Substitutions in a nanobody against a Chloroflexota protein

The target was a virulence factor domain-containing protein from Chloroflexota, possibly a single domain of it.

Target sequence: MAEVRILYWKEVPSQVQARDGRNEFSVLLQERFQQGIDSIAMQDGSFGTDQYLDGWQWGDYKKIKGSADDVSKKLAKTIEENYPKNFTQLILKMNKDGTRNPLPGGTDHWIG

Starting nanobody, numbered sequentially rather than by an antibody scheme: EVQLVESGGGLVQAGGSLRLSCVASGILNPDLPSAWYRQPPGNERDWVATIVRSYIFYADSVKGRFTVSRDNAKNTLYLQMNSLEPEDTATYYCWDAGRDIWGQGTLVTVSS

Here is the predicted structure of the unmutated complex.
Amino acid sequence: MAEVRILYWKEVPSQVQARDGRNEFSVLLQERFQQGIDSIAMQDGSFGTDQYLDGWQWGDYKKIKGSADDVSKKLAKTIEENYPKNFTQLILKMNKDGTRNPLPGGTDHWIG
Amino acid sequence: EVQLVESGGGLVQAGGSLRLSCVASGILNPDLPSAWYRQPPGNERDWVATIVRSYIFYADSVKGRFTVSRDNAKNTLYLQMNSLEPEDTATYYCWDAGRDIWGQGTLVTVSS
């Protein structure tokens, strides 16, 4: 059994971490996620303040069958394949429209 | 298991300088934030500075006096503290978001 969690900046996933017994694996998502986080932070007013750091939060651990290595790689791949290529534009539109949920899990429906 | 160990704390007179180190026992991802915090005696832990990629942010109370730097080859963060004041007396901690780990802290005492 592995335990898996996601590091988010607000609602945007950035890294998957999994552990089992004595092993721990972390998978940083593709560069587009880091670029998108910075772009959103610059436009929502967080950038350059303590609010930027406050946005970095871990989601809860979930137990999943498999090794930490396999589980972390599979979840990271699923996020990378399913998360919209234009997520930056979508989130900024939701921010302008007042429908944004800027917390861990707020866009998890995009993952599948 | 990666650990963070702070060092360089001690007793210093007001107006003096200290350089703190935070050494990680494994690789830290520079694309995710690391931070310095401090906890004054009898008070809550306060944010001091953040480093992520090429960006560095400082709390207003330390801006211009403290400098953060990083040596990725040594997995080490530094906090150069100049023009120290008695109000800077605290236990200083480093934290890394990518690993979700804190150091044990190093005590800085600034005497008048």
């Amino acid at each position: 059994m592995a335990e898996v969690r996601i590091l988010y900046w607000k609602e945007v996933p950035s890294q998957v971490q999994a552990r089992d017994g004595r092993n721990e694996f972390s998978v940083l998502l593709q560069e587009r996620f880091q670029q998108g986080i910075d772009s959103i932070a610059m436009q929502d007013g967080s950038f350059g303040t303590d609010q930027y750091l406050d946005g970095w939060q871990w989601g809860d651990y979930k137990k999943i069958k498999g090794s930490a290595d396999d589980v972390s790689k599979k979840l990271a791949k699923t996020i990378e394949e399913n998360y919209p290529k234009n997520f930056t534009q979508l989130i900024l539109k939701m921010n302008k429209d007042g429908t944004r949920n800027p917390l861990p899990g707020g866009t998890d429906h995009w993952i599948g | 298991e990666v650990q963070l160990v702070e060092s360089g704390g001690g007793l210093v007179q007001a107006g003096g300088s200290l350089r703190l180190s935070c050494v990680a026992s494994g690789i830290l991802n520079p694309d995710l934030p690391s931070a310095w915090y401090r906890q004054p005696p009898g008070n809550e832990r306060d944010w001091v500075a953040t480093i992520v990629r090429s960006y560095i942010f400082y709390a207003d109370s330390v801006k211009g006096r403290f400098t953060v730097s990083r040596d990725n080859a040594k997995n080490t963060l530094y906090l150069q503290m100049n023009s120290l004041e008695p109000e800077d007396t605290a236990t200083y901690y480093c934290w890394d978001a990518g690993r979700d780990i804190w150091g044990q802290g190093t005590l800085v005492t600034v005497s008048s």

Every structure and binding effect described here was computed, so each is a plausible estimate rather than a measurement.

Step 1. D31L, in CDR1, left predicted binding essentially unchanged. Leucine lay against the target's Leu28 just as aspartate had, gaining no new partner, while the binder's Asp100 lost its packing against target Arg5. The starting design remained the baseline.

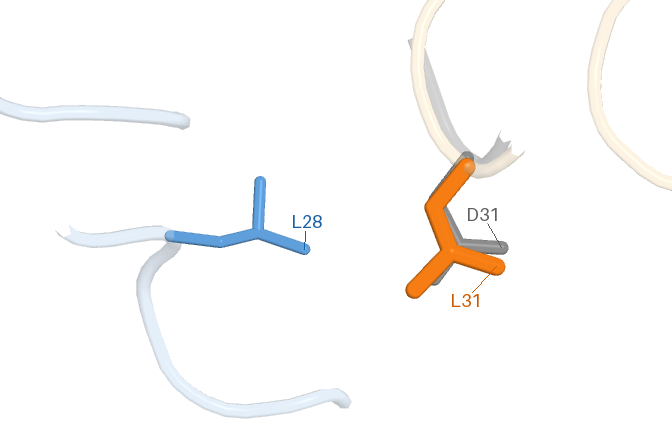
D31L beside target Leu28, with the old side chain gray, the new one orange and target residues blue. Each close-up shows one of several predicted models, with close polar atoms joined by dashes; a bond that most other predictions lack is treated as absent in the text.

Step 2. R53S, in CDR2, was expected to hurt greatly. Arginine had formed a salt bridge with Asp38 on a target helix, and without it the complex could not be modelled with confidence. Serine is short and neutral, so it presumably could not replace that pairing.

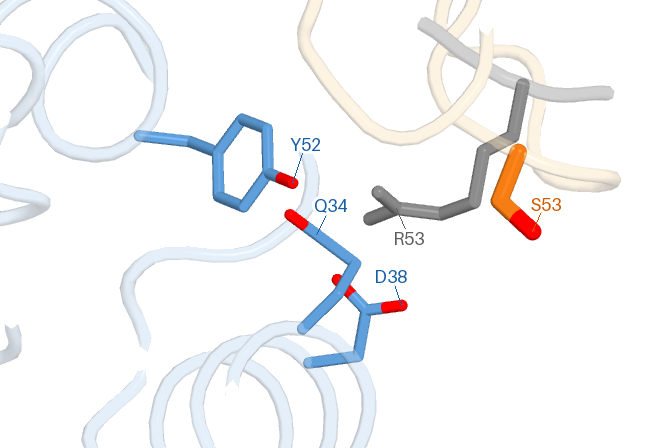
R53S with target Gln34, Asp38 and Tyr52.

Step 3. F57L, also in CDR2, made a far poorer predicted binder. Phenylalanine had rested against the target's Phe47, Gly48 and Tyr52. The variant had no reliable placement, suggesting that hydrophobicity alone was insufficient and the flat ring's shape mattered.

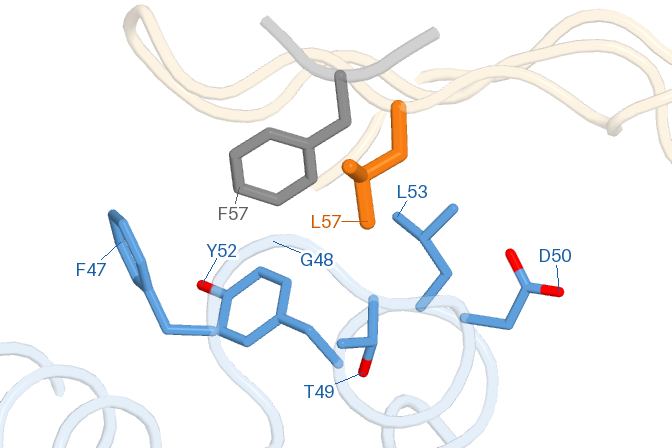
F57L near target Phe47, Gly48 and Tyr52.

Step 4. A97E, in CDR3, sharply reduced predicted binding. Alanine had hydrogen-bonded through its backbone to the target's Trp58. Glutamate has the same backbone, yet no dependable complex emerged, perhaps because a larger, charged side chain did not fit so close to the target strand.

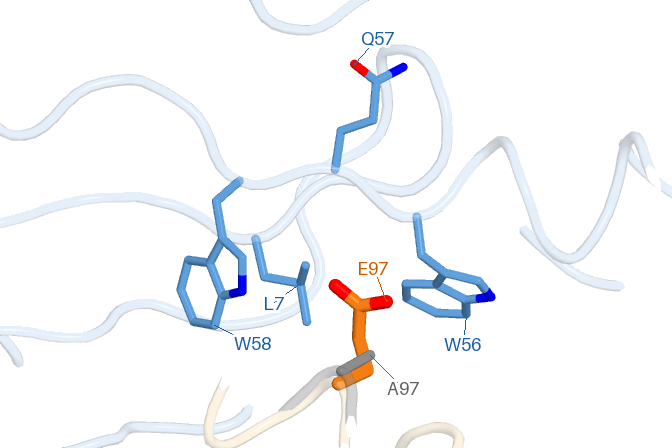
A97E with target Leu7, Trp56, Gln57 and Trp58.

Step 5. R53K/A97D was far inferior by the score, and its binding geometry was uncertain. Lysine kept the positive charge that had paired with target Asp38, but has less reach than arginine and fewer hydrogen-bond donors. Aspartate again put an acid beside target Trp58. Either substitution could have been responsible.

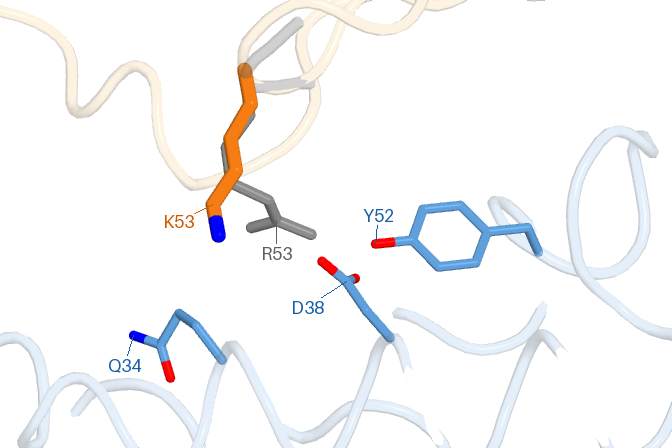
R53K, laid onto the earlier design's pose, with target Gln34, Asp38 and Tyr52.

Step 6. R99Y, in CDR3, improved predicted binding. A salt bridge to the target's Glu24 gave way to a glancing contact with its Trp58. Elsewhere, the binder's Pro33, Tyr55 and Ala97 gained packing against target Tyr52, Met42 and Trp56, respectively. The binder's Leu32 lost target Gln15, and its Val52 and Phe57 lost target Tyr52. The benefit may therefore have come from a resettled interface more than from tyrosine's own contact. This variant became the baseline.

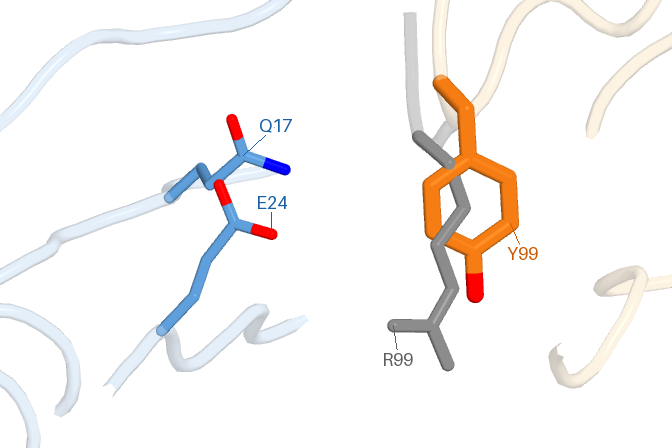
R99Y with target Gln17 and Glu24.

Step 7. N29L, in CDR1, was expected to reduce affinity greatly. Asparagine had only grazed the target's Leu28, yet leucine left the binder without a credible placement. So slight a contact did not explain the loss.

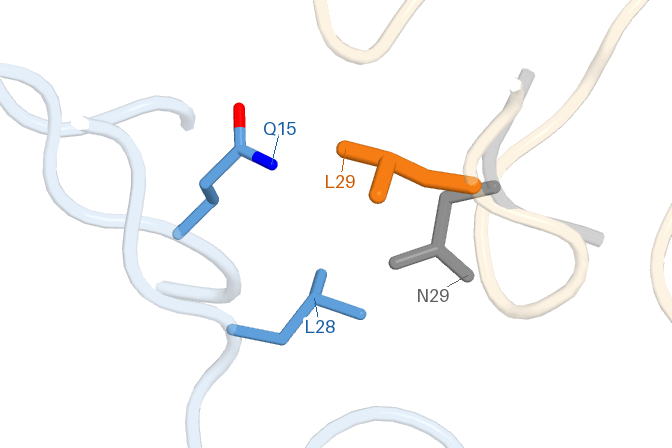
N29L near target Gln15 and Leu28.

Step 8. With L32P, in CDR1, predicted binding fell steeply. Leucine had nestled against the target's Leu7, Leu28 and Trp56, and the variant gave no trustworthy complex. Proline probably filled this hydrophobic patch poorly, and its constrained backbone may have distorted the loop.

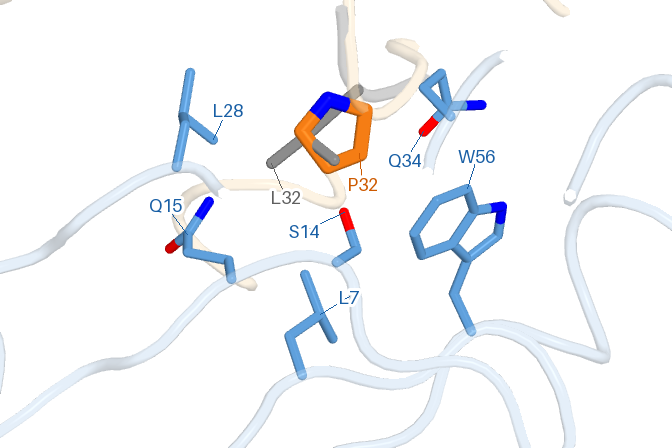
L32P among target Leu7, Leu28 and Trp56.

Step 9. D100A, in CDR3, gave a much poorer predicted binder. In the baseline, aspartate lay against the target's Trp58, whereas the variant could not be placed reliably. A lone methyl group may have covered too little of the tryptophan.

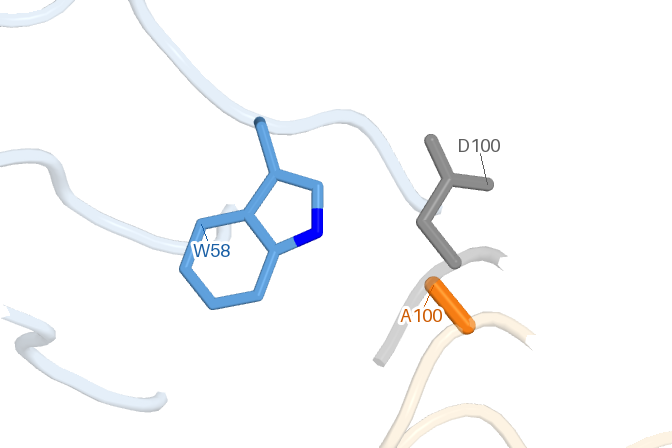
D100A beside target Trp58.

Step 10. D100H was expected to hurt badly. Replacing the aspartate against target Trp58 with a ring also left the complex unresolved. Together with the alanine result, this suggested a narrow tolerance for size or shape.

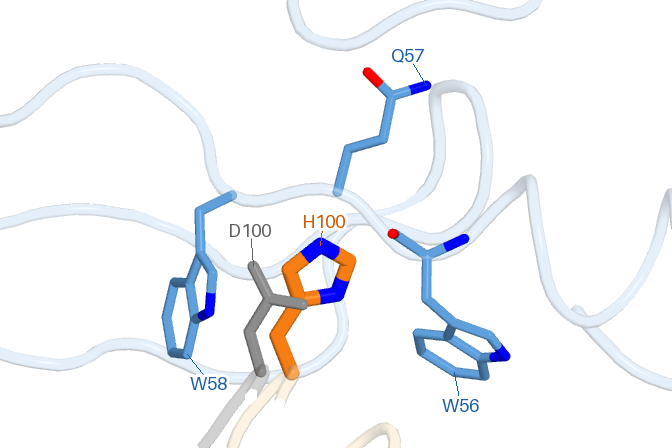
D100H with target Trp56, Gln57 and Trp58.

Step 11. P33M/Y55W, spanning CDR1 and CDR2, greatly reduced predicted binding. Proline had fitted against the target's Tyr52, Leu53 and Trp56, and tyrosine against its Met42 and Phe47. Both replacements were larger and might have crowded these surfaces, but no convincing complex resulted and their effects could not be separated.

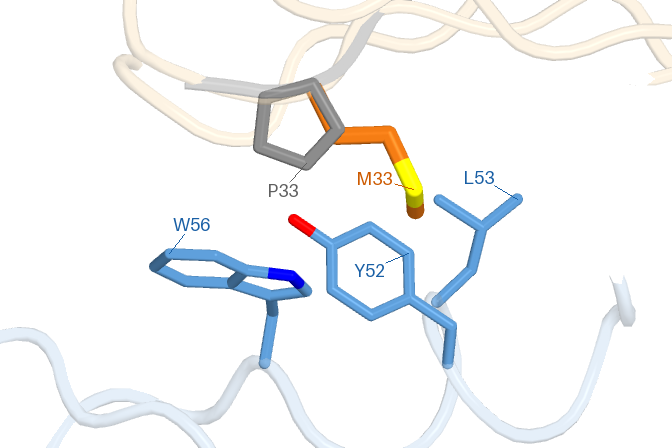
P33M, laid onto the earlier design's pose, with target Tyr52, Leu53 and Trp56.

Step 12. D31V/P33S, both in CDR1, was a far poorer predicted binder with no reliable orientation. Valine replaced the aspartate beside target Leu28, while serine removed proline's rigid, nonpolar ring from target Tyr52, Leu53 and Trp56. Losing Pro33 was common to this step and the previous one, making it a suspect, though it was never changed alone.

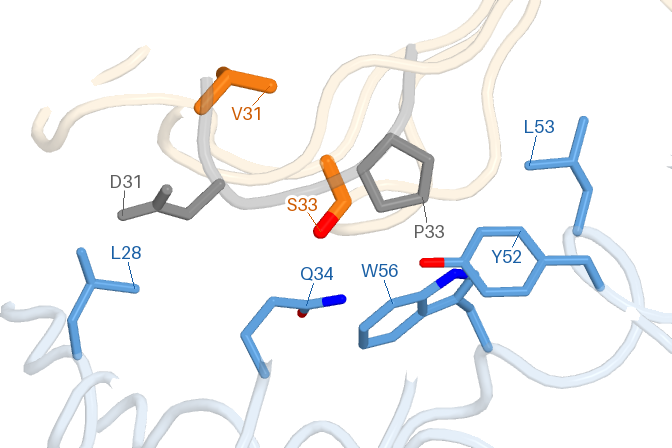
D31V/P33S with target Leu28, Gln34, Tyr52, Leu53 and Trp56.

Step 13. N29Y/D100V, spanning CDR1 and CDR3, was expected to enhance affinity. Position 29 traded a light touch on target Leu28 for light touches on target Gln15 and Ser26, while valine kept the packing against target Trp58. The binder's Tyr99 gained a backbone hydrogen bond to that tryptophan, and its Ala35 and Trp95 reached target Leu53 and Trp56, respectively. The binder's Leu32 lost target Leu7, and its Trp47 lost target Leu53. This step alone could not apportion the credit, and both substitutions entered the baseline.

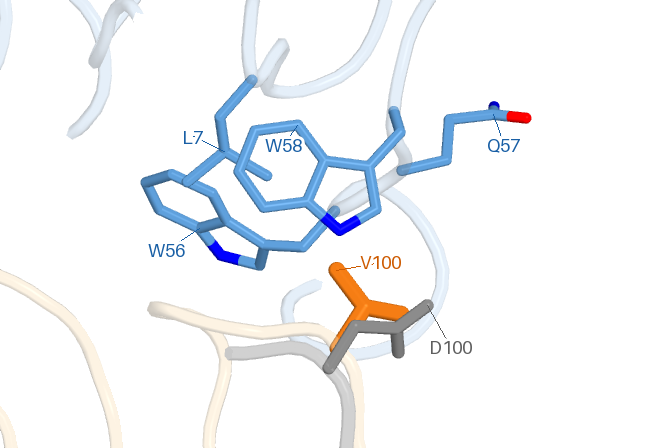
D100V with target Leu7, Trp56, Gln57 and Trp58.

Step 14. F57Y, in CDR2, was expected to reduce affinity severely. Phenylalanine had lain against the target's Phe47 and Gly48, and adding just a hydroxyl left no dependable complex. With leucine also disfavored, this site seemed to need an aromatic ring without a polar tip.

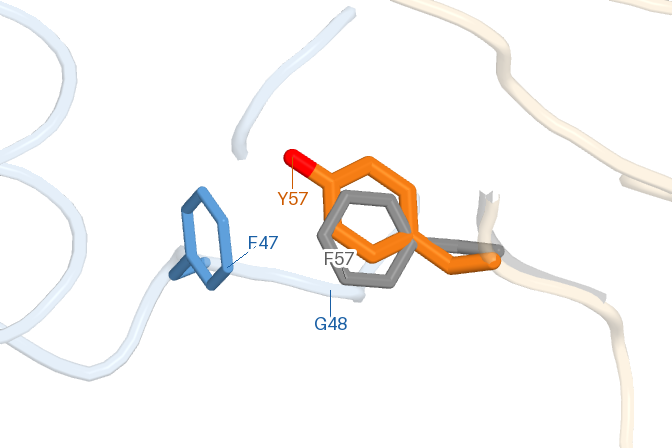
F57Y beside target Phe47 and Gly48.

Step 15. V100D, which restored aspartate while keeping Tyr29, reduced predicted binding. Aspartate still packed against target Trp58 and formed a salt bridge with target Arg5, and the Leu32 and Trp47 contacts lost in step 13 returned. However, the binder's Gly98 and Tyr99 lost their backbone hydrogen bonds to target Gln15 and Trp58, respectively. Valine thus helped in this background, perhaps because its compact, branched side chain held CDR3 in position for those bonds. It stayed in the baseline.

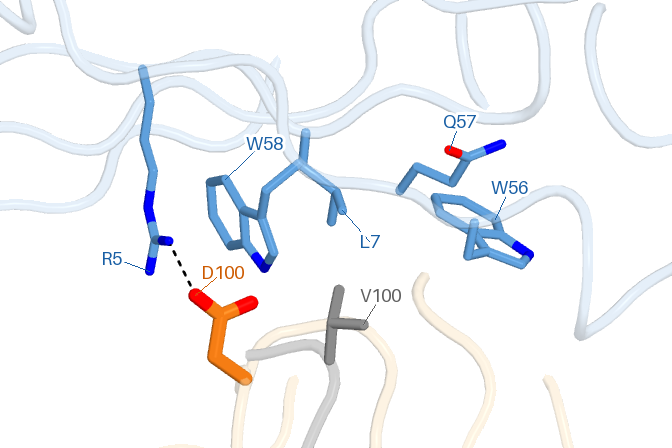
V100D with target Arg5, Leu7, Trp56 and Trp58.

Step 16. D31L, now on the baseline carrying N29Y/R99Y/D100V, made a much better predicted binder. Aspartate had contacted the target's Leu28 and Gln34, and leucine kept both while adding its Glu31. The binder's Arg53 also gained packing against target Gln35. Leucine plausibly suited the nonpolar contact and removed a negative charge near the glutamate. The same substitution had made little difference in step 1, so its value apparently depended on the intervening changes. It joined the baseline.

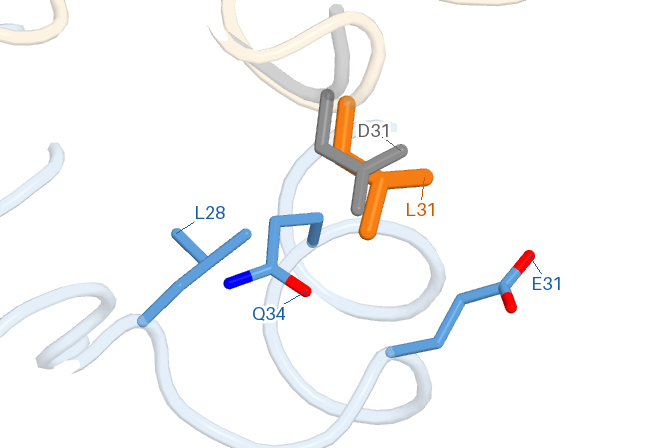
D31L with target Leu28, Glu31 and Gln34.

Step 17. Y55F, in CDR2, left predicted binding about the same. Phenylalanine kept tyrosine's packing against the target's Met42 and Phe47, suggesting that the ring mattered and the hydroxyl contributed little. The baseline kept Tyr55.

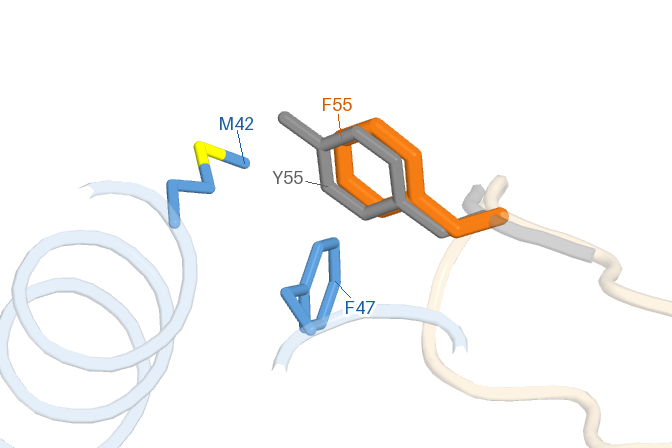
Y55F beside target Met42 and Phe47.

The best design overall came from step 16 and carried N29Y/D31L/R99Y/D100V. It was a far better predicted binder than the start, with a confidently modelled interface.

Final nanobody: EVQLVESGGGLVQAGGSLRLSCVASGILYPLLPSAWYRQPPGNERDWVATIVRSYIFYADSVKGRFTVSRDNAKNTLYLQMNSLEPEDTATYYCWDAGYVIWGQGTLVTVSS

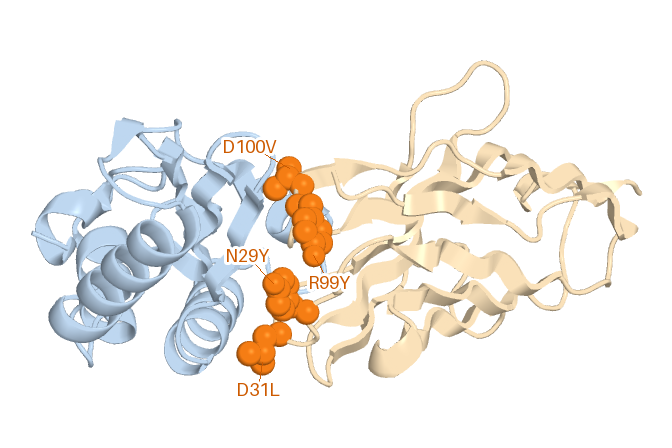
The final complex, with the target pale blue, the binder pale orange and side chains differing from the start as orange spheres.

The predictions favored a largely nonpolar binding surface secured by a few polar contacts. In CDR1, that meant leucines at 31 and 32 against target Leu28, and proline at 33 against target Tyr52, Leu53 and Trp56. Tyr29 also ended up against target Leu28, although its own benefit was not established. The binder's Ala35, Tyr37 and Trp95 helped cover target Leu53.

In CDR2, the predictions favored arginine at 53 to pair with target Asp38, tyrosine or phenylalanine at 55 against target Met42 and Phe47, and phenylalanine at 57 against target Phe47 and Gly48. In CDR3, they favored small Ala97 against target Trp56, Val100 against target Trp58, and backbone hydrogen bonds from Gly98 and Tyr99 to target Gln15 and Trp58. Salt bridges to target Glu24 and Arg5 appeared dispensable.

The choices to avoid, according to the predictions, were leucine at 29, proline at 32, serine at 53, leucine or tyrosine at 57, glutamate at 97, and alanine or histidine at 100. Replacing Pro33, or introducing Lys53, Trp55, Val31 or Asp97, also looked risky, though these were tested only in pairs.